The target is a glutathione S-transferase from Triticinae, with the sequence MAGGEELKLLGWWAPGVSPYVLRAQMALAVKGLSYDYLPEDRWSTSDLLIASNPVYKKVPVLIHNGRPVCESLLILEYLDDAVGLAGNGKPILPADPYSRAVARFWAAYVNDKLFPSCTGILKTTKQEERAGKMEETLSGLRHLEAVMAECSEGEAEAPFFGGDAIGFLDIALGCYLPWFEAAGRLAGLGPIIDPARTPKLAAWAERFSVAEPIKALLPGVDKLEEYITTALYPKWNIAVTGN

The starting design is a minibinder of 94 residues, with the sequence SIFDKLEKFFEELGMDPEEQEELREAFKEFEEKMKKKGVSDKKIELAFKNILKVLKLKFKKSGQLSKEEISEIMDFAFYFLLDDNDDDFSDRRR

In silico complex, binder last:
Amino acid sequence: MAGGEELKLLGWWAPGVSPYVLRAQMALAVKGLSYDYLPEDRWSTSDLLIASNPVYKKVPVLIHNGRPVCESLLILEYLDDAVGLAGNGKPILPADPYSRAVARFWAAYVNDKLFPSCTGILKTTKQEERAGKMEETLSGLRHLEAVMAECSEGEAEAPFFGGDAIGFLDIALGCYLPWFEAAGRLAGLGPIIDPARTPKLAAWAERFSVAEPIKALLPGVDKLEEYITTALYPKWNIAVTGN
Amino acid sequence: SIFDKLEKFFEELGMDPEEQEELREAFKEFEEKMKKKGVSDKKIELAFKNILKVLKLKFKKSGQLSKEEISEIMDFAFYFLLDDNDDDFSDRRR
């Protein structure tokens, strides 16, 4: 295709509810890439989604010049790798192979362990099970606190996991920030990312959330609480507590 | 019954008759769609209870429930109740 790049992002009809659609949107914004957002219908899965991701039939899907790229973390890597998607010239992943491997490790950890442990707090009403899931969550946050501490040591004192700019791990974790806040409110636990426990990570979360390309994308936490309680709690057989 | 709870909800909050009728229609439509898709009565009832609690909080905050607010909440519940693969966003397949 001559001339320009065609980018479309298949996403959810309610803005920002899916952290994985949000993750892709954050990466596109950080790279300064323009795209058409294509929301799914509220009542049906589109033929385009079925054709573009027949295996999982899930959003997000990035469509680049007619070719689909599935899975939010793979989309992030694709944006750095693809010819013609340099955008503002700032890569998301570090150039150093070891640093890339470390960033990918923590992104996988956040994706596969940390977030599920946090949502697991909400999937039970049994106090002991919730305490166990909370401890798993706090343990993961302490790991990320140590990673942030290493980034901020020395003369350069990097504000982000990506160094002086928002990078791969920042986006991989940062897309969950509204959900962490919603979960803390719904569980009655106060902030999940708490400055008393993880001060560097809490400061990072604040810096990330106010960054220009990120701030405009973040959903209202009240909206996420509504979604969780009306859609997810019934799927999990959880009743809303209180009056 | 679920609809008995809905009528008590109207009485408790003092909703105007037009708002009451819009909400009755929304709940009736929701139930019919869920049953046609095979959603269990237990899950439908739990969804109703949770939706009513959320709507009560919204009404207490603003004094009104807009058609758009009701529709959006029902759409959240309808869409995700039917899709087991989206229930905790761990549905990103490996």
């Amino acid at each position: 295709m001559a001339g320009g790049e065609e980018l479309k992002l298949l996403g959810w009809w309610a803005p920002g509810v899916s952290p994985y659609v949000l993750r892709a949107q954050m990466a596109l914004a950080v790279k300064g890439l323009s795209y058409d957002y294509l929301p799914e219908d509220r009542w049906s899965t589109s033929d385009l989604l079925i054709a573009s991701n027949p295996v999982y039939k899930k959003v997000p899907v990035l469509i680049h010049n007619g070719r689909p790229v599935c899975e939010s973390l793979l989309i992030l890597e694709y944006l750095d790798d693809a010819v013609g998607l340099a955008g503002n010239g700032k890569p998301i992943l570090p150039a150093d192979p070891y640093s890339r491997a470390v960033a990918r490790f923590w992104a996988a950890y956040v994706n596969d362990k940390l977030f599920p442990s946090c949502t697991g707090i909400l999937k039970t009403t049994k106090q002991e099970e919730r305490a166990g899931k909370m401890e798993e969550t706090l343990s993961g946050l302490r790991h990320l606190e140590a990673v942030m501490a290493e980034c901020s040591e020395g003369e350069a004192e990097a504000p982000f996991f990506g160094g002086d700019a928002i990078g791969f791990l920042d986006i991989a974790l940062g897309c969950y920030l509204p959900w962490f806040e919603a979960a803390g409110r719904l569980a009655g636990l106060g902030p999940i990312i708490d400055p008393a426990r993880t001060p560097k990570l809490a400061a990072w979360a604040e810096r990330f959330s106010v960054a220009e390309p990120i701030k405009a994308l973040l959903p209202g936490v009240d909206k996420l609480e509504e979604y969780i309680t009306t859609a997810l709690y019934p799927k999990w057989n959880i009743a809303v507590t209180g009056n | 019954s679920i609809f008995d709870k809905l009528e008590k909800f109207f009485e408790e909050l003092g909703m105007d008759p037009e708002e009451q009728e819009e909400l009755r229609e929304a709940f009736k439509e929701f139930e019919e769609k869920m049953k046609k898709k095979g959603v269990s009565d237990k899950k439908i009832e739990l969804a109703f209870k949770n939706i009513l609690k959320v709507l009560k909080l919204k009404f207490k905050k603003s004094g009104q429930l807009s058609k758009e607010e009701i529709s959006e909440i029902m759409d959240f519940a309808f869409y995700f109740l039917l899709d087991d693969n989206d229930d905790d966003f761990s549905d990103r397949r490996r």

The site on the target includes loops bearing W12, W13, R42 and W43, a helical stretch from K223 to W236 with the loop that follows it, and a largely aromatic surface around Y20, F115 and W179. The binder meets it with helix 3, helix 4 and a C-terminal tail. All structures and outcomes described here are computed predictions, and none has been measured. Each design is compared with the parent sequence, meaning the best one up to that point.

After A47M+A77Y, the binder is predicted to bind far more loosely. In the parent, its A47 lies against target P234, and its A77 grazes target T230 and A231. The new design yields no reliable pose, so its contacts cannot be read. Both alanines may occupy spaces too shallow for larger side chains.

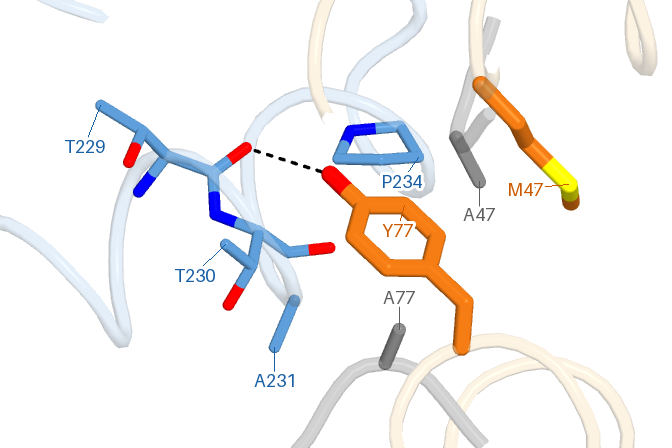
A77Y and A47M near target T229, T230, A231 and P234, with old side chains in gray, new ones in orange and target residues in blue. Throughout, dashed lines are the polar contacts of just the one model drawn; the description keeps to bonds found in a majority of the models.

The predicted effect of K49N+D91P on binding is an improvement, and this design becomes the parent. Binder position 49 has no lasting contact in either form, while P91 only brushes target Y20 and K58, much as the aspartate brushed K58. Elsewhere, binder D87 gains contact with target K58 and binder D88 pairs with target K235. Proline restricts the backbone and may help arrange the tail, although the replacements are not tested separately.

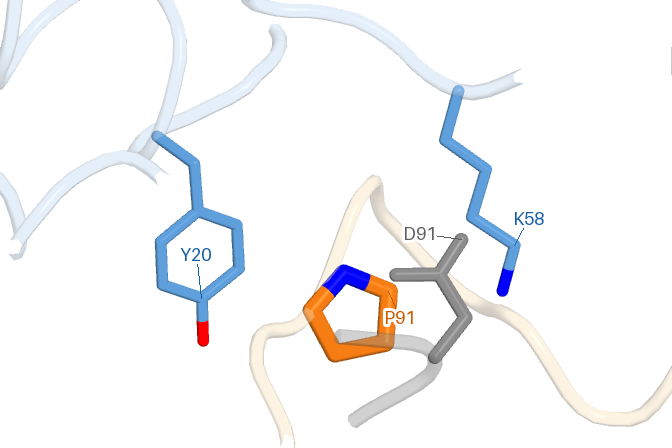
D91P beside target Y20 and K58.

The model estimates that F80Q+R94K leaves binding about the same, and the parent stays. Binder F80 rests on target P234 and K235; glutamine hydrogen-bonds to Y227 and K235 and also touches A231 and L232. At the binder's tip, K94 exchanges the arginine's salt bridge with target D112 for contact with Y56 and E71. Neither original side chain seems essential, unless gains and losses cancel.

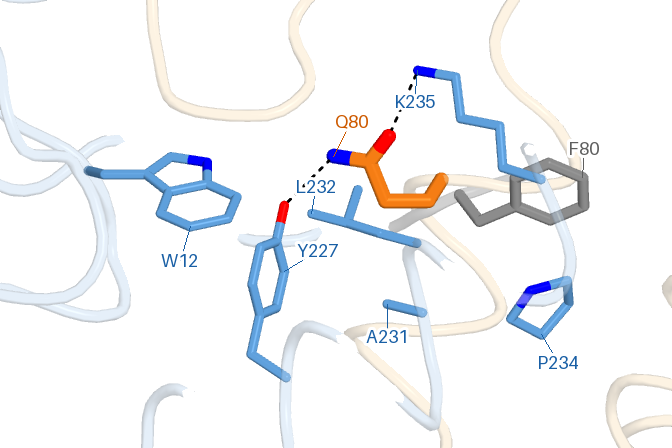
F80Q among target W12, Y227, A231, L232, P234 and K235.

F76I+F89V appears detrimental to predicted binding and is set aside. At binder position 76, isoleucine retains target W13 and Y227 but loses E226. Binder F89 spreads across a broad patch that includes target Y20, F115, Y227 and L232, whereas valine reaches only P19 and W179. Smaller, branched side chains probably cover too little of these surfaces, and the salt bridges of binder D88 disappear as well.

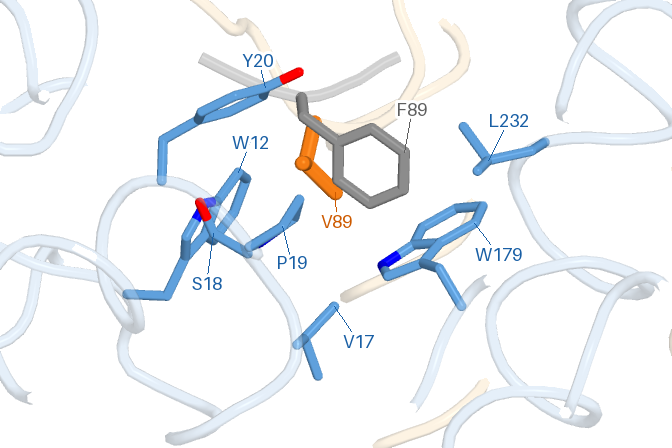
F89V with target W12, V17, S18, P19, Y20, W179 and L232.

Following L46F+V54H+F76H+F89I, the target is expected to be bound far worse than by the parent. No dependable pose emerges. All the replaced residues make packing contacts in the parent: binder L46 with target N237 to A239, V54 with E226 and T230, and the phenylalanines with their aromatic patches. Changing their shape or polarity together may leave too little to hold the binder in place.

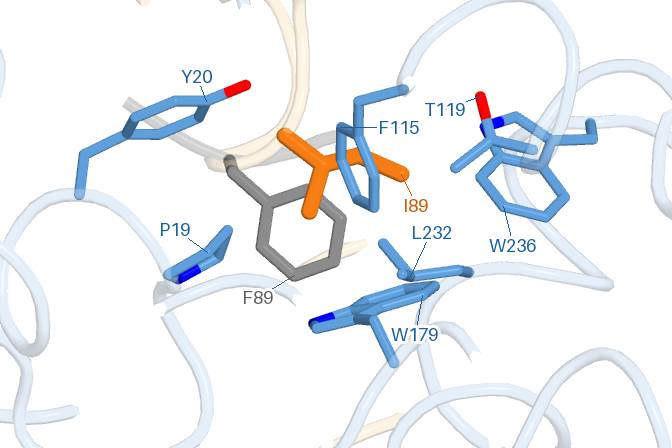
F89I with target P19, Y20, F115, T119, W179, L232 and W236.

After D75G+S90G, the binder is predicted to bind more tightly, and both replacements pass into the parent. Glycine gives up most of binder D75's contact with target W13, R42 and W43, including the salt bridge to R42. The hydrogen bond from binder S90 to the backbone of target V59 also goes. Binder S71, however, now hydrogen-bonds to target R42. Removing a carboxylate from beside the tryptophans may allow a better fit, and a more flexible tail may contribute.

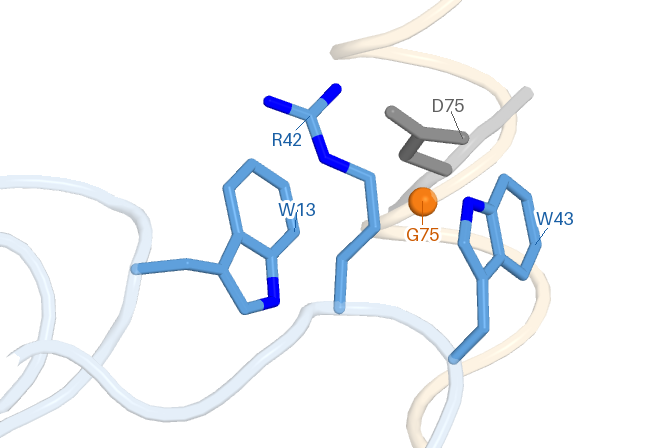
D75G beside target W13, R42 and W43.

The computed effect of E72H+F76Y+Y79R+F89E on binding is a reduction, so the parent stands. Binder H72 loses the glutamate's salt bridge to target K223, and Y76 loses contact with W12, A14 and K223. Binder R79 keeps target W12 and gains W13, R42 and a hydrogen bond to the D41 backbone. Binder E89 abandons the patch around target F115 and W179, plausibly because a carboxylate is costly to bury there.

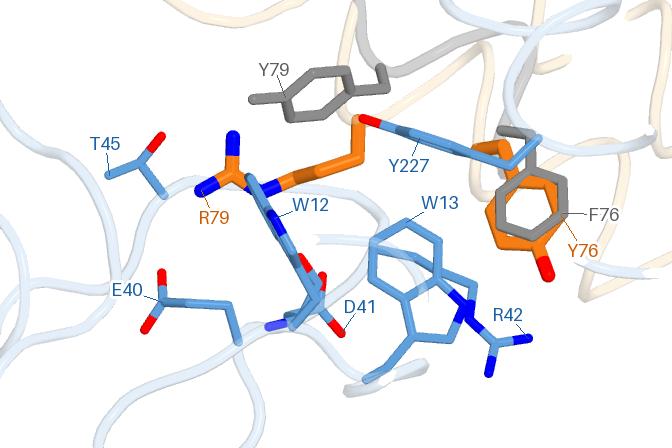
F76Y and Y79R near target W12, W13, D41, R42 and Y227.

The model estimates that K58I+P91K diminishes binding, and neither replacement is kept. The binder's K58 forms a salt bridge with target E226, although it also lies near the like charge of K223; isoleucine preserves only the packing. Binder P91 now rests on the target's K58 and V59, and lysine makes only glancing contacts. The lost ion pair and the lost proline are both possible causes.

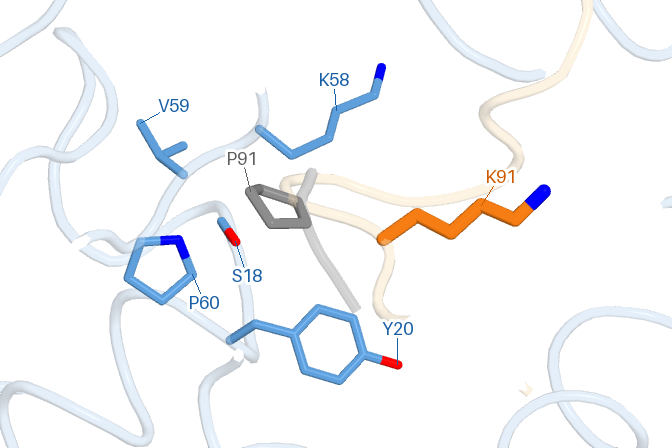
P91K with target S18, Y20, K58, V59 and P60.

K53A+Y79N+F80V+D88G appears beneficial to predicted binding and gives a new parent. Binder Y79 lies on target W12 and Y227, while the smaller asparagine hydrogen-bonds to W12, W13 and the R42 backbone. Binder V80 touches target Y227, A231, L232 and K235, where phenylalanine by this stage touches only K235. Binder A53 keeps target V240 but loses its hydrogen bond, and G88 surrenders the salt bridges to target K123 and K235. Smaller side chains may let helix 4 settle more closely, but no single replacement can be credited.

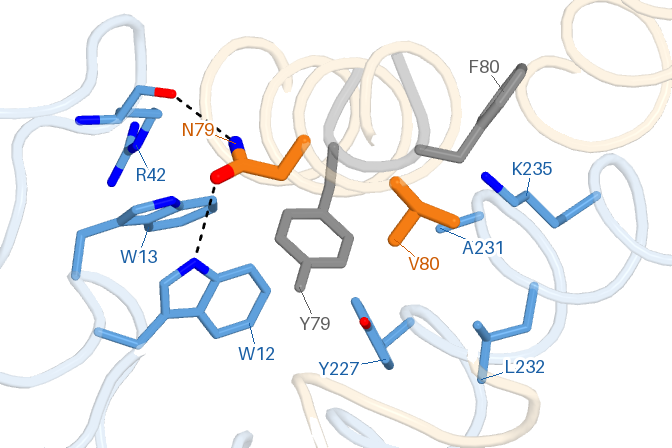
F80V and Y79N among target W12, W13, R42, Y227, A231, L232 and K235.

Following K33R+S71N, the target is predicted to be bound worse than by the parent, which is retained. Binder position 33 has no persistent contact either way. Binder S71 hydrogen-bonds to target R42 through its side chain, whereas N71 does so through its backbone. Binder E68 also loses its salt bridge to R42, and F89 leaves target F115. The polar arrangement around the target arginine may be sensitive to small shifts.

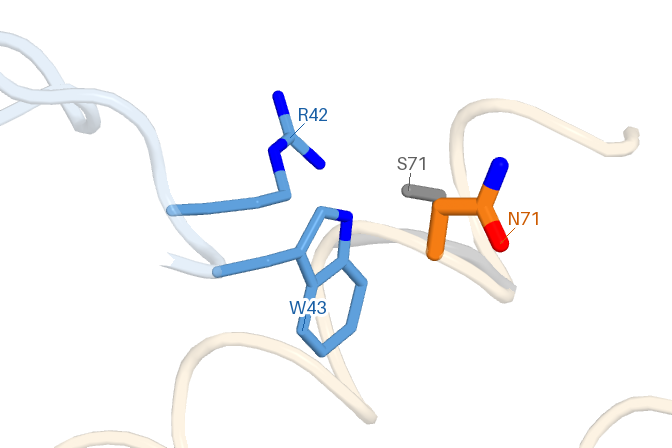
S71N beside target R42 and W43.

After L46R+E68D, binding is expected to be far looser, and the design is dropped. Binder L46 covers target P234, N237, I238 and A239, but arginine keeps only P234 and N237. Binder D68, shorter than glutamate by a methylene, no longer pairs with target R42. A charge on a mostly nonpolar patch and an acid with too little reach could each contribute.

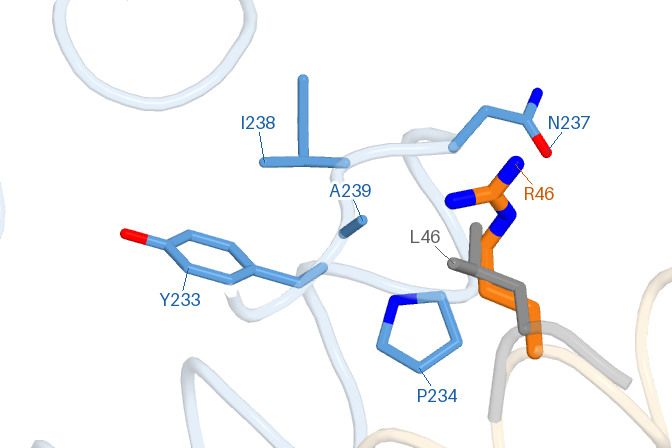
L46R against target Y233, P234, N237, I238 and A239.

The predicted effect of I51T+A53L+D86W+G90K on binding is a large reduction, leaving the parent unchanged. Binder T51 nearly loses the isoleucine's contact with target T230, and L53 touches V240 just as alanine does. Binder W86 and K90 only skim the target, so their bulk adds little. Binder N79 also loses its hydrogen bond to target W12, and E68 its salt bridge to R42, suggesting a disturbance beyond the replaced positions.

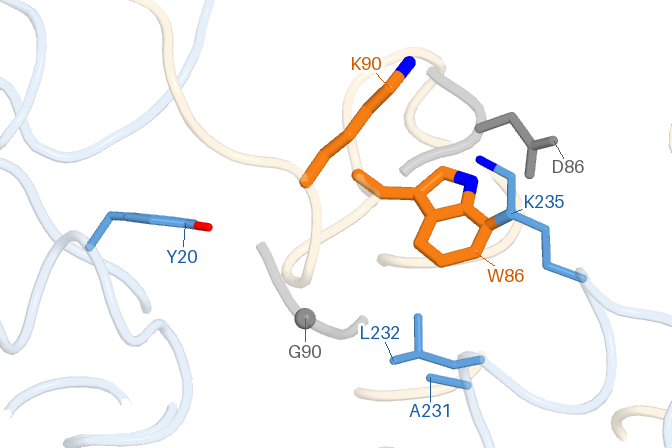
D86W and G90K near target Y20, A231, L232 and K235, with the old binder laid onto the new pose.

The model estimates that N50S+A53G+R92Y+R94Y makes little difference to binding, and the parent stays. Binder N50 hydrogen-bonds to the backbone of target T229, I238 and V240; serine keeps the bond to T229 and leans on T230. Binder G53 leaves target V240, Y92 moves from target Y56 and K58 to Y20, and Y94 loses the arginine's bonds to E71 and S72. The contacts do not explain why so many losses are tolerated.

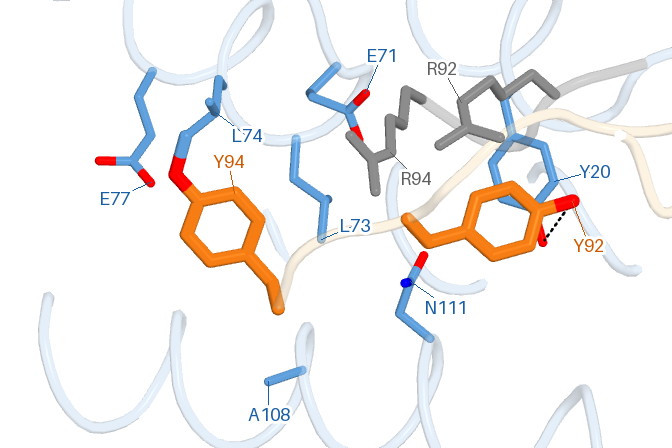
R94Y and R92Y near target Y20, E71, L73 and N111, with the old binder laid onto the new pose.

E68G+N85D+D87I+G90M appears strongly detrimental to predicted binding and is not adopted. The tail gains contacts: binder D85 pairs with target K58, I87 reaches F115, and M90 reaches Y20. Yet binder G68 cannot form the salt bridge to target R42, binder F89 is displaced from F115, and N79 loses its bond to W12. The new contacts seem to come at the expense of more useful ones.

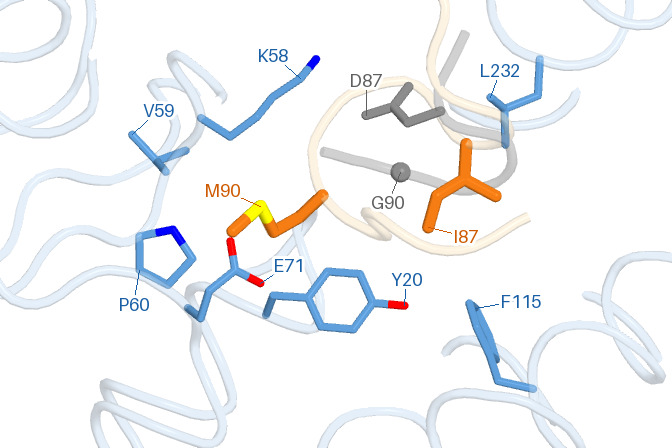
D87I and G90M near target Y20, K58, V59 and F115, with the old binder laid onto the new pose.

Following V54I+F76L+D86T+F89I, the target is expected to be bound far worse than by the parent, which remains. Binder L76 gives up target W12, A14 and K223 for T230 and A231, and I54 shifts from E226 toward T229 and V240. Binder T86 gains target W12, and I89 keeps the phenylalanine's partners while adding P19 and W236. Meanwhile, binder L46, N50 and I51 lose contacts with target P234, T229 and T230, respectively. Unseating helix 3 may outweigh the gains in the tail.

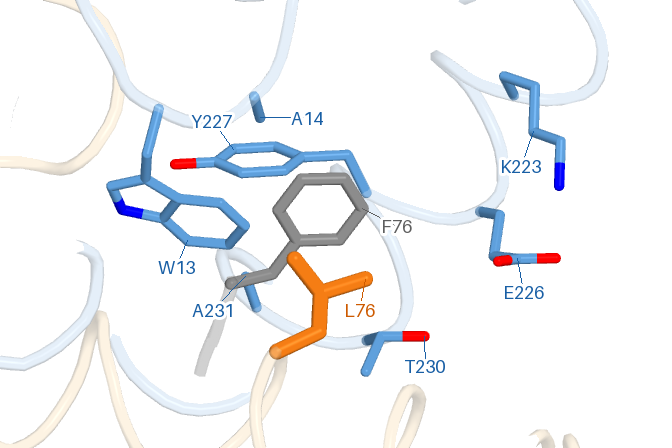
F76L among target W13, A14, K223, E226, Y227, T230 and A231.

After N50Y+V54S+S71V+F89Q, the binder is predicted to bind far more loosely, and no trustworthy pose is found. Tyrosine puts a ring where binder N50 bonds to the target backbone, and valine removes the hydroxyl that binder S71 offers target R42. Serine and glutamine make the binder's nonpolar positions 54 and 89 polar. Any of these could disrupt the fit, and none is kept.

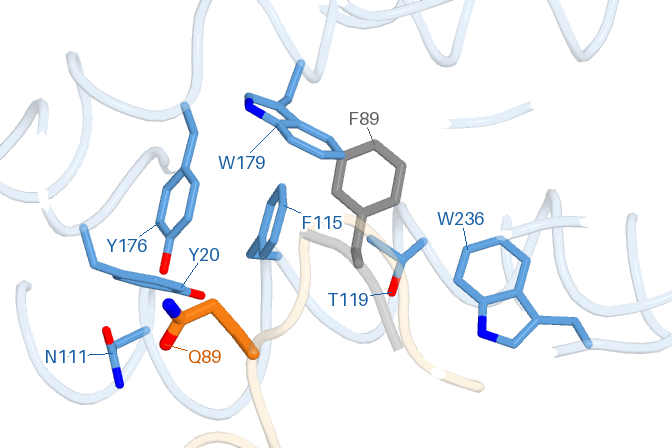
F89Q near target Y20, F115, T119, W179 and W236, with the variant laid onto the earlier design's pose.

The computed effect of F76M+F78Y+D86E+R93K on binding is a large reduction, so the parent holds. Binder M76 retains only target W13 and Y227, and nearby N79 loses its hydrogen bonds to W12 and W13. Binder Y78 still lies on target W43, and E86 gains a backbone hydrogen bond to W236, but K93 loses the arginine's contacts with Y20 and N111. The ring at position 76 may help position its neighbors on helix 4.

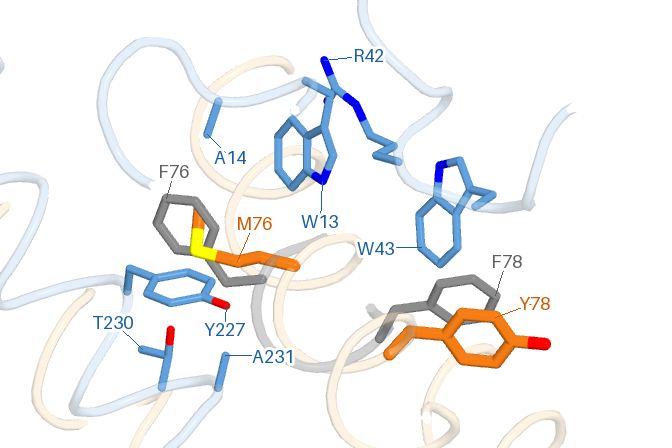
F76M and F78Y with target W13, A14, R42, W43 and Y227.

The model estimates that R92K+R94H leaves binding essentially unchanged, and the parent is kept. Binder K92 loses the arginine's packing on target Y56 and K58. Binder H94 trades the salt bridge to target E71 for a hydrogen bond and preserves the backbone bond to S72. These terminal positions again seem permissive.

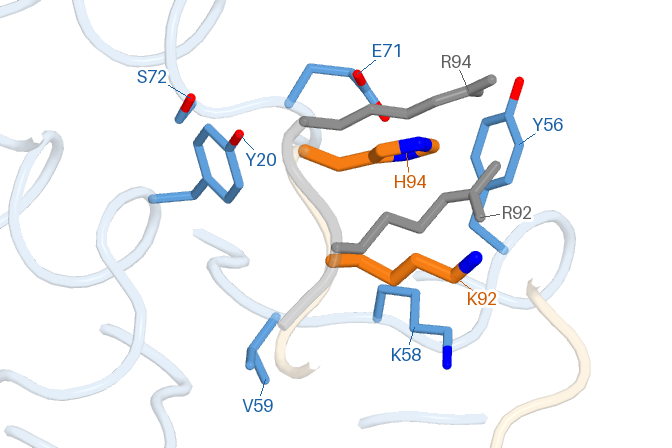
R94H and R92K near target Y20, Y56, K58, V59, E71 and S72.

The best design overall carries K49N+K53A+D75G+Y79N+F80V+D88G+S90G+D91P. It has a confidently modelled interface and is predicted to bind far better than the starting design. Its sequence is SIFDKLEKFFEELGMDPEEQEELREAFKEFEEKMKKKGVSDKKIELAFNNILAVLKLKFKKSGQLSKEEISEIMGFAFNVLLDDNDDGFGPRRR

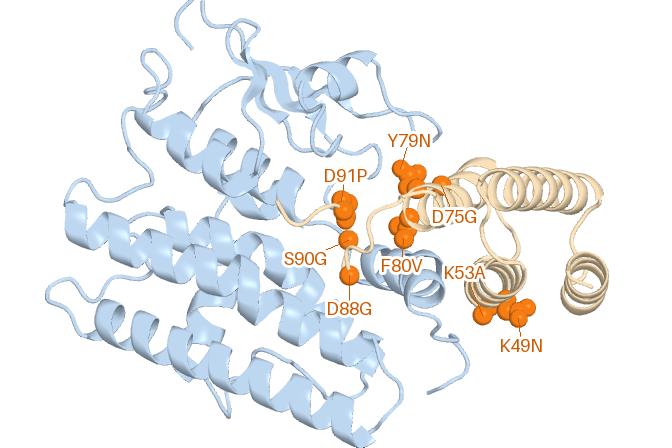
The whole final complex, with the target in pale blue, the binder in pale orange and the side chains that differ from the start as orange spheres.

The predictions favor a binder that combines well-placed rings with compact neighbors, though every inference rests on replacements made in groups. Phenylalanine is preferred at binder position 76, against target W12, W13 and Y227, and at position 89, against target F115, T119 and W179. Every design that replaces either is predicted to bind worse. On helix 3, the favored residues are the nonpolar L46, A47, I51 and V54, lying along the target from E226 to A239, with a small polar residue at position 50 to meet the target backbone.

On helix 4, the predictions favor glycine at 75, alanine at 77, asparagine at 79 to hydrogen-bond with the target tryptophans, and valine at 80. They also favor keeping binder E68 and S71 at target R42, binder E72 at target K223, and binder K58 at target E226. The tail does best with glycine at 88 and 90 and proline at 91, while positions 92 and 94 tolerate variety. The changes to avoid are added bulk at binder positions 47, 77 and 90, charge at 46 and 89, and a shortened side chain at 68.